# A nanobody against a SpoIIAA-like protein from Reichenbachiella

Target, the SpoIIAA-like protein: MDYSDRIKIILHKGKEIYYFDFSELRADEHPWLMEIGFNQALKTNPKKIRYISNVAKTRLNLESKEKASEIFDILKEKGIEYKGAVIGITGIQRLIVSAIDRDTYFTNSLEKAKDWLVEH

Starting nanobody: QVQLVESGGGLVQAGGSLRLSCAASGFTVSDNYVGWYRQAPGKEREFVAAISVLTDSTYYADSVKGRFTISRDNAKNTVYLQMNSLKPEDTAVYYCAVNVGFSRYRGGVLSYWGQGTQVTVSS

Here is the predicted structure of the unmutated complex.
């Protein structure tokens, strides 16, 4: 499987949104692909990162939570603002994401995720 | 020009060890995620190991944890995979790969792969 097709840039209403397709992953794959996605966003030397994380059919575990926390701490240290929307998450796993970033927007609609990210 | 050249594959008995090397040019291994992947006959290519550039940590597939160790030598611009306690199930072509930049033409992250090196573990 070519993992490069999982990380894309969407242009929506003149703003760049990183789309991370983390759907249908093994749990041991998610932390690594998440770092790839954010590392690519960081290479543009951004002031703000808007992202959508699609985690449909992927179980998030403790390693995923810990890695996300490390990444967000790096963004905060660098003064980079970030806004995230998550698609395809179950009710139980929402607690994991909210513990990392309480401002995360949850939706099952890609269009609503895109609109929310550019409006906020 | 981005290139990745794997070496170190071969035939080894179960319980044995091999060290794979991935020599990189056209990018620096300290600034880019380089990972190891493998493909057994009739299977899809699967993730094996990667080394972080953001958090200085290593990642492993559950099937290889405790047996395989990824490392890098920044001076040689090379990434290694030390494979210990090899099992017949580890038989595959092993690839290294890097993800750099975005392609406006493809709409995704540019990936570059090595040619692969065969690892065969006999029982």
């Amino acid at each position: 499987m070519d993992y490069s097709d999982r990380i894309k840039i969407i242009l929506h209403k003149g703003k760049e949104i990183y789309y991370f397709d983390f759907s249908e992953l093994r749990a041991d794959e998610h932390p690594w692909l998440m770092e790839i996605g954010f590392n690519q966003a960081l290479k543009t030397n951004p002031k703000k990162i808007r992202y959508i994380s699609n985690v449909a059919k992927t179980r998030l575990n403790l390693e995923s939570k810990e890695k996300a926390s490390e990444i967000f701490d790096i963004l905060k240290e660098k003064g980079i603002e970030y806004k995230g929307a998550v698609i395809g998450i179950t009710g139980i796993q929402r607690l994991i994401v909210s513990a990392i970033d309480r401002d995360t927007y949850f939706t099952n609609s890609l269009e609503k995720a895109k609109d929310w990210l550019v409006e906020h | 020009q981005v290139q990745l050249v794997e070496s170190g594959g071969g035939l080894v008995q179960a319980g044995g060890s091999l060290r794979l090397s991935c020599a990189a040019s056209g990018f620096t291994v300290s600034d880019n995620y380089v990972g190891w992947y493998r493909q057994a006959p009739g299977k899809e290519r699967e993730f094996v190991a990667a080394i972080s550039v953001l958090t200085d940590s290593t990642y492993y597939a559950d099937s290889v944890k405790g047996r395989f160790t990824i490392s890098r030598d920044n001076a040689k611009n090379t990434v290694y995979l030390q494979m210990n306690s090899l099992k017949p199930e580890d038989t595959a072509v092993y690839y290294c790969a890097v993800n750099v930049g975005f392609s406006r033409y493809r709409g995704g992250v540019l990936s570059y792969w090595g040619q692969g090196t065969q690892v065969t573990v006999s029982s």

The modelled site centred on a target helix carrying Trp32, Glu35, Asn39 and Gln40. The nanobody's CDR1 and CDR2 faced this helix, CDR2 also reached target Lys67 on another helix, and CDR3 extended to the strand at target Ile7 to Ile9. Residues are numbered sequentially along each chain, not by an antibody scheme.

All structures and effects on binding were computed, and none was measured. Each design was made from, and compared with, the best so far, called the reference. Substitutions always refer to the nanobody.

## The central helix and its surroundings

According to the structural model, Tyr33Thr in CDR1 left binding about unchanged. Tyrosine had lain against target Trp32, Glu35 and Asn39, hydrogen-bonding to Glu35, whereas threonine met only Trp32. New contacts may have compensated: the nanobody's Asp31 made a backbone hydrogen bond to target Lys43, and its Leu54 reached target Phe38 and Ile74.

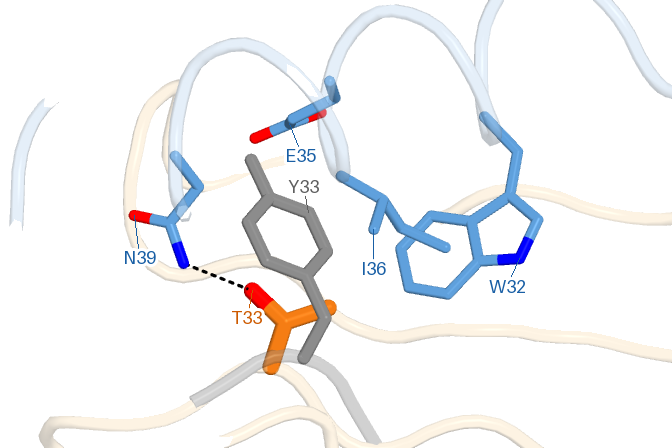
Tyr33Thr beside target Trp32, Glu35, Ile36 and Asn39, with the old side chain gray, the new one orange and target residues blue. Only one of the repeated predictions is pictured each time, with dashes for its possible hydrogen bonds; the description keeps to bonds found in a majority of the models.

The CDR3 variant Gly101Arg/Ser111Gly was predicted to bind far more weakly than the reference. Gly101 had made a backbone hydrogen bond to target Gln40, and Ser111 had grazed target Asp2 and Ser4. The variant could not be placed reliably on the target. Arginine may have been too bulky, but the two effects could not be separated.

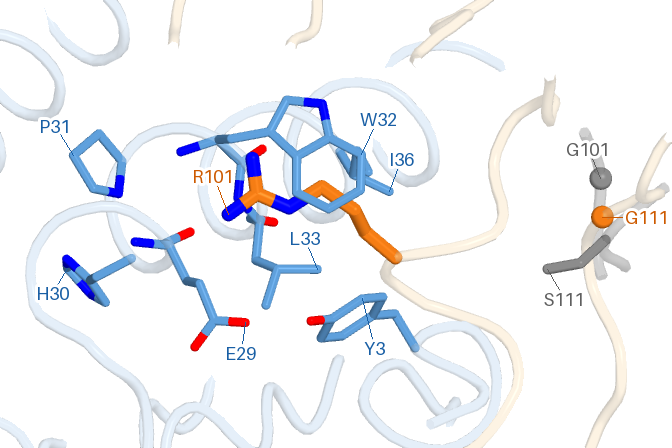
Gly101Arg/Ser111Gly laid onto the earlier design's pose, with target Tyr3, Glu29, Trp32 and Ile36 among the residues drawn.

Gly108Arg, also in CDR3, looked like a step backward in the model. The glycine had only brushed target Ser4 and Ile7, and the variant had no dependable pose. Possibly the loop needed glycine's small size or backbone freedom here.

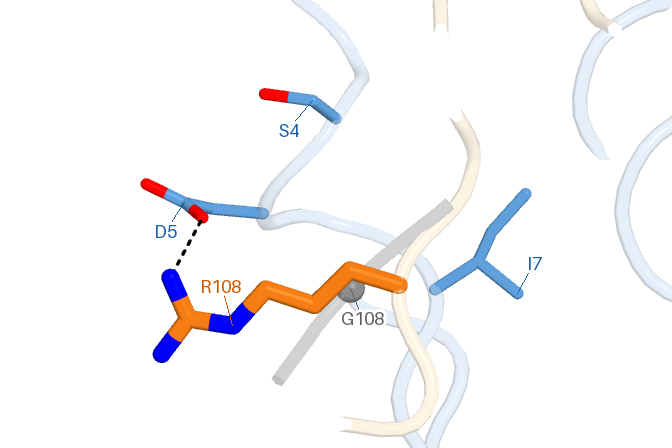
Gly108Arg near target Ser4, Asp5 and Ile7.

The model indicated that Val53Ala in CDR2 sharply decreased binding. Valine had made only slight contact with target Asn39, too little to explain why the variant's placement became uncertain. Its branched side chain may have supported the loop's shape.

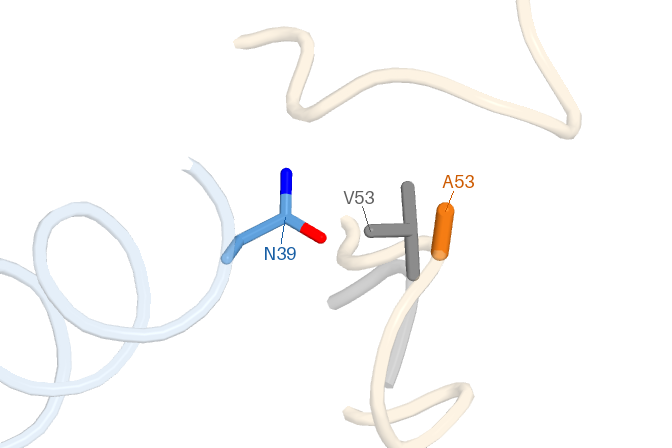
Val53Ala next to target Asn39.

Tyr33Asp was expected to bind far more strongly and became the reference. Aspartate kept the contact with target Trp32 and exchanged tyrosine's hydrogen bond to Glu35 for one to Asn39. The gain came despite Glu35's nearby negative charge and the loss of the salt bridge from the nanobody's Arg104 to target Glu16. The contacts with target Lys43 and Phe38 seen with threonine reappeared, and the nanobody's Ser52 settled against Glu35. Since shrinking the residue to threonine had not helped, the bond to Asn39 was a likely contributor.

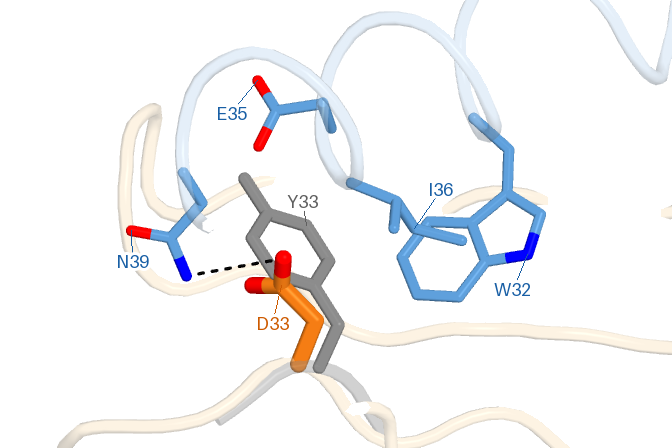
Tyr33Asp among target Trp32, Glu35, Ile36 and Asn39.

## CDR2 and CDR3 along the target's helices

Leu54Ile in CDR2 looked like a large setback in the prediction. Leucine had nestled among target Glu35, Phe38, Asn39, Leu42, Ile71 and Ile74, a largely hydrophobic patch between helices. Isoleucine, which branches closer to the backbone, lost Phe38 and Ile71, and the nanobody's Asp31 lost its bond to target Lys43. Shape apparently mattered as well as hydrophobicity.

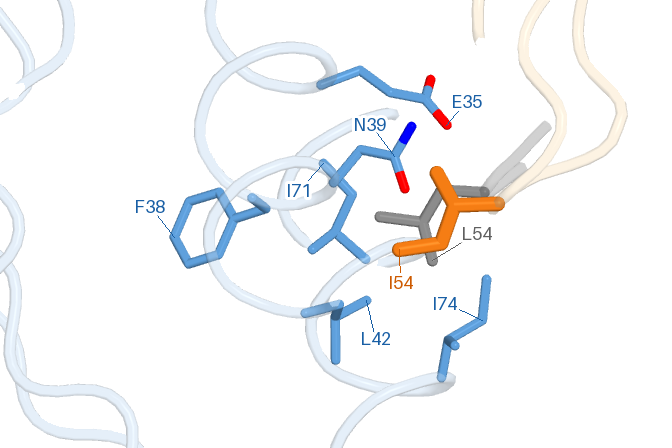
Leu54Ile with target Phe38, Leu42, Ile71 and Ile74.

In the model, Ser111Asp decreased binding. Serine had lightly touched target Asp2 and Tyr3. Aspartate put a negative charge beside Asp2, probably causing repulsion, and the nanobody's Trp113 lost contact with target Met1.

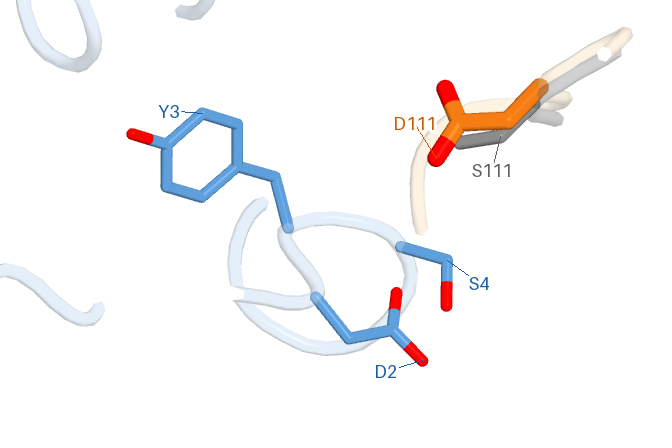
Ser111Asp near target Asp2, Tyr3 and Ser4.

The Gly101Tyr variant was predicted to bind far more weakly than the reference. The ring lay against target Ile36, Asn39, Gln40 and Lys43, but this position's backbone bond to Gln40 disappeared, as did the bonds from the nanobody's Asp31 and Asn32 to Lys43. The added bulk seemed to disturb neighbouring contacts.

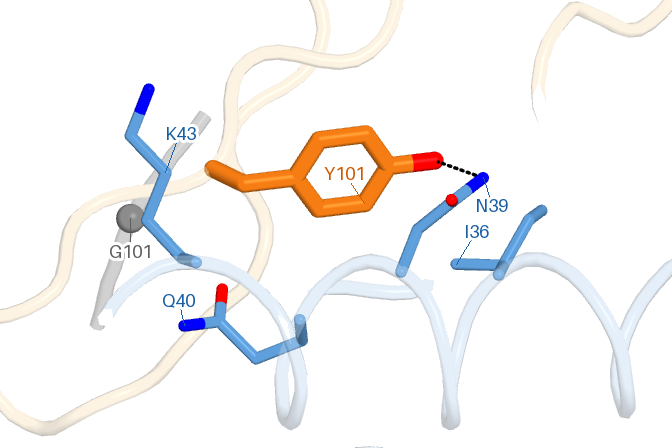
Gly101Tyr with target Ile36, Asn39, Gln40 and Lys43.

Leu54Trp also came out far worse in the computation. Tryptophan hydrogen-bonded to target Glu35 and reached Lys78 but, like isoleucine, missed Phe38 and Ile71. The nanobody's Thr55 also lost its hold on target Lys67. The indole was presumably too large to sit where leucine had.

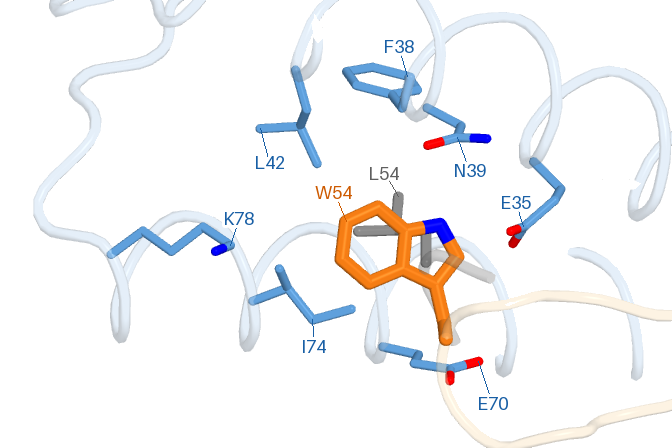
Leu54Trp among target Glu35, Phe38, Leu42, Ile74 and Lys78.

According to the model, Ser52Ala in CDR2 left binding essentially unaffected. Alanine still touched target Glu35 but could not make serine's hydrogen bond to it, and some nearby contacts with target Trp32 were lost. The hydroxyl thus appeared dispensable.

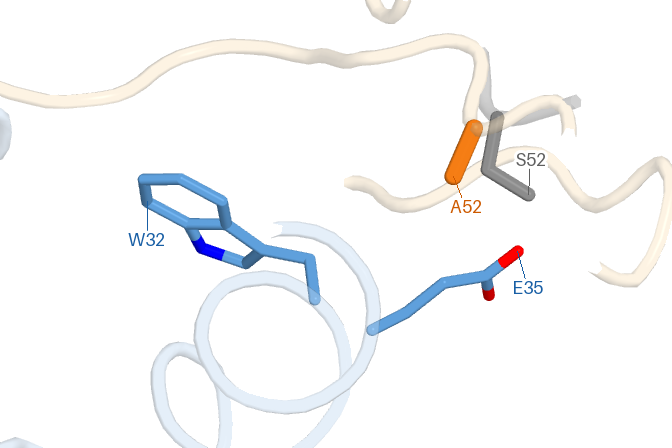
Ser52Ala beside target Trp32 and Glu35.

## The surface around target Gln40

Thr58Ala/Phe102Tyr was expected to bind more weakly than the reference. Position 58 in CDR2 had no lasting target contact with either residue. Phe102 in CDR3 had rested on target Ile7, Lys8, Ile9, Tyr18, Gln40 and Thr44. Tyrosine kept only Lys8 and Ile9, hydrogen-bonding to the latter's backbone, while the nanobody's Gly107 and Val109 lost their backbone pairing with that strand. The hydroxyl may have shifted the loop, although Thr58Ala could also have contributed.

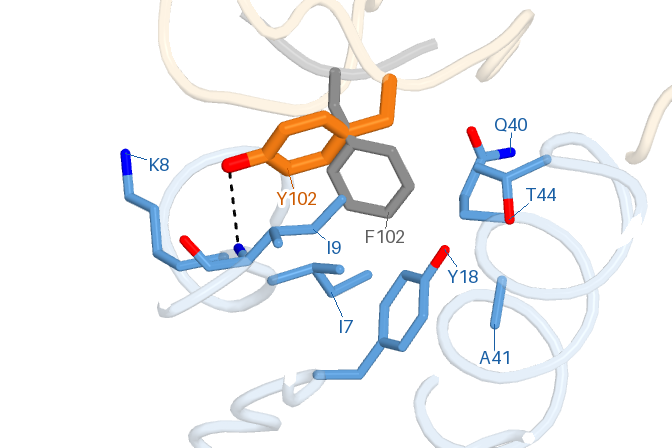
Phe102Tyr with target Ile7, Lys8, Ile9, Tyr18, Gln40 and Thr44.

Asn99Ile in CDR3 looked like an improvement in the model and was carried forward. Asparagine had touched target Ile36 and made a backbone hydrogen bond to Gln40. Isoleucine gave up that bond and leaned on both residues. A nonpolar side chain probably suited Ile36 and the aliphatic part of Gln40 better.

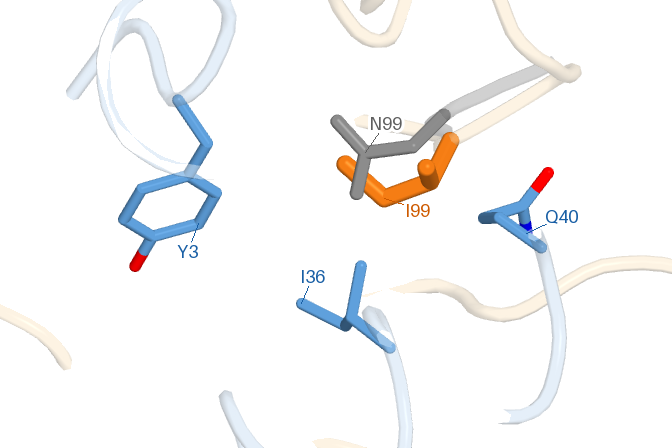
Asn99Ile near target Tyr3, Ile36 and Gln40.

On this new reference, Gly101Tyr again greatly decreased predicted binding. Glycine's backbone bond to target Gln40 gave way to glancing contacts with Gln40 and Thr44, and the nanobody's Val109 lost its backbone pairing with target Ile7. The contacts differed from those of the earlier tyrosine, but both results suggested little room for a large side chain.

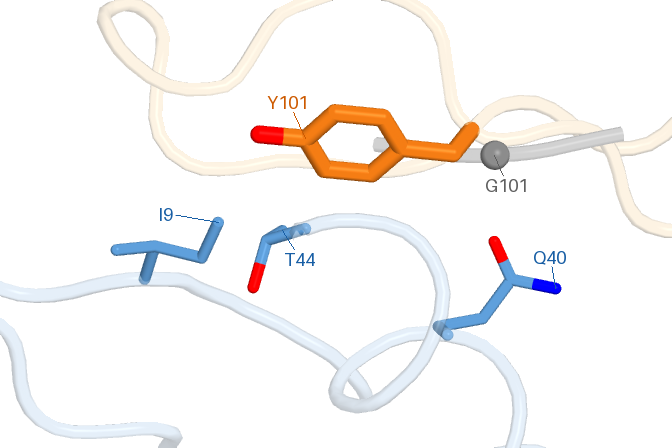
Gly101Tyr near target Ile9, Gln40 and Thr44.

The Ser52Gly/Phe102Leu variant was predicted to bind more strongly and became the reference. Glycine lost serine's bond to target Glu35 and only skimmed it and Trp32, but the backbone of the neighbouring Val53 now bonded to Glu35. Leucine kept phenylalanine's target partners except Ile7, including Tyr18, Gln40 and Thr44, which tyrosine had lost. A closer CDR2 approach or a better CDR3 fit could explain the gain, since neither substitution was tested alone.

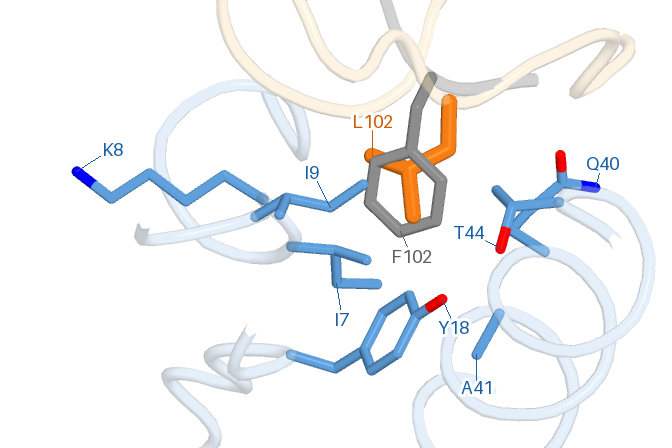
Phe102Leu with target Ile7, Lys8, Ile9, Tyr18, Gln40 and Thr44.

## The rim of the site and target Asn39

Gly107Gln in CDR3 looked like a wash in the prediction. Both residues merely grazed target Ser4, so the added side chain probably pointed into solvent.

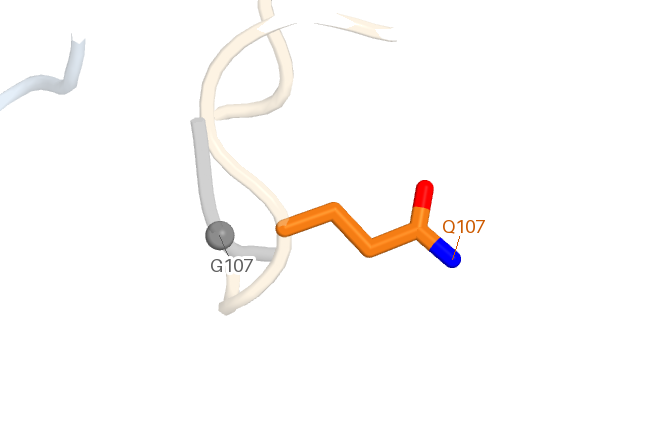
Gly107Gln, with no target residue close enough to be drawn.

The model likewise found that Val53Ile left binding about the same. Isoleucine kept the backbone bond to target Glu35 and added contact with Asn39. Together with the alanine result, this suggested that valine's branched bulk was useful and sufficient.

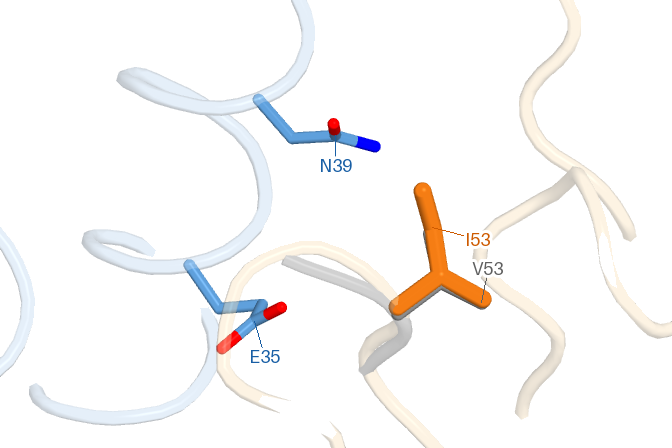
Val53Ile beside target Glu35 and Asn39.

Gly35Ser/Arg104Ile was expected to bind more weakly than the reference. In CDR1, serine pressed on target Trp32, which glycine had hardly touched. In CDR3, arginine had contacted target Thr44 and formed a salt bridge with Glu16, while isoleucine found no steady partner. Hydrogen bonds from the nanobody's Tyr37 to target Trp32 and from Gly101 to target Gln40 also vanished. Crowding, the lost charge or both could have been responsible.

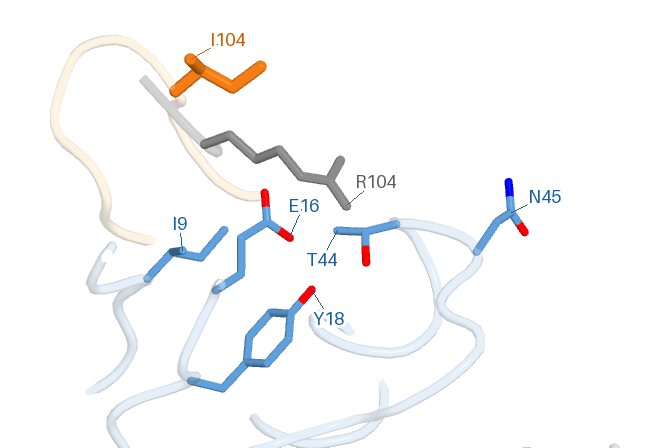
Arg104Ile near target Glu16, Tyr18 and Thr44.

Asp33Thr looked like a large step backward in the model. Threonine kept the contact with target Trp32 and removed the like charge beside Glu35, but lost the hydrogen bond to Asn39. This supported the inference that aspartate's bond outweighed any repulsion.

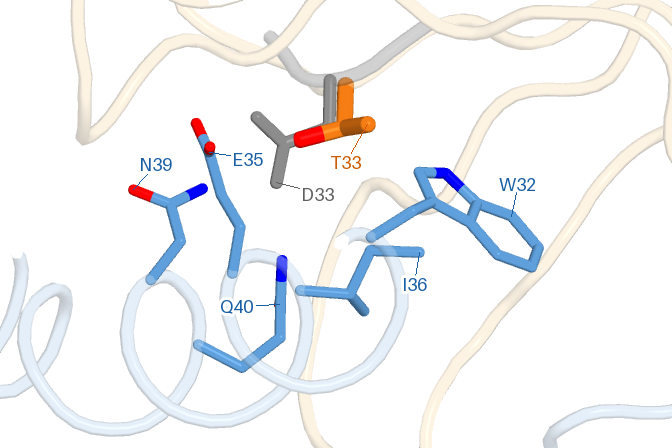
Asp33Thr among target Trp32, Glu35, Ile36, Asn39 and Gln40.

## The whole interface

The best design carried Tyr33Asp/Ser52Gly/Asn99Ile/Phe102Leu. It had a confidently modelled interface and was predicted to bind far more strongly than the starting nanobody.

Final nanobody: QVQLVESGGGLVQAGGSLRLSCAASGFTVSDNDVGWYRQAPGKEREFVAAIGVLTDSTYYADSVKGRFTISRDNAKNTVYLQMNSLKPEDTAVYYCAVIVGLSRYRGGVLSYWGQGTQVTVSS

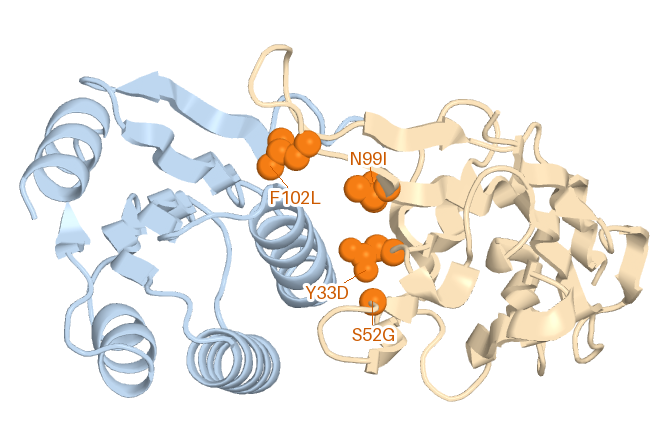
The final complex, with the target pale blue, the nanobody pale orange and side chains that differ from the start as orange spheres.

Along the target's helices, the predictions favored aspartate at nanobody position 33, bonding to Asn39, and leucine at 54, fitted against Phe38, Leu42, Ile71 and Ile74. They favored a branched hydrophobic residue at 53 and isoleucine at 99, against target Ile36 and Gln40. Gly52 and Leu102 were favored as a pair. The nanobody's Phe47, Ala50 and Tyr59 covered target Trp32, and Thr55, Ser57 and Tyr59 bonded to target Lys67, although these positions were never varied.

The predictions also favored keeping the nanobody's Gly101 and Gly108 and, less certainly, Gly35 and Arg104. They disfavored bulk at 101, arginine at 108, alanine at 53, isoleucine or tryptophan at 54, and a negative charge at 111 beside target Asp2.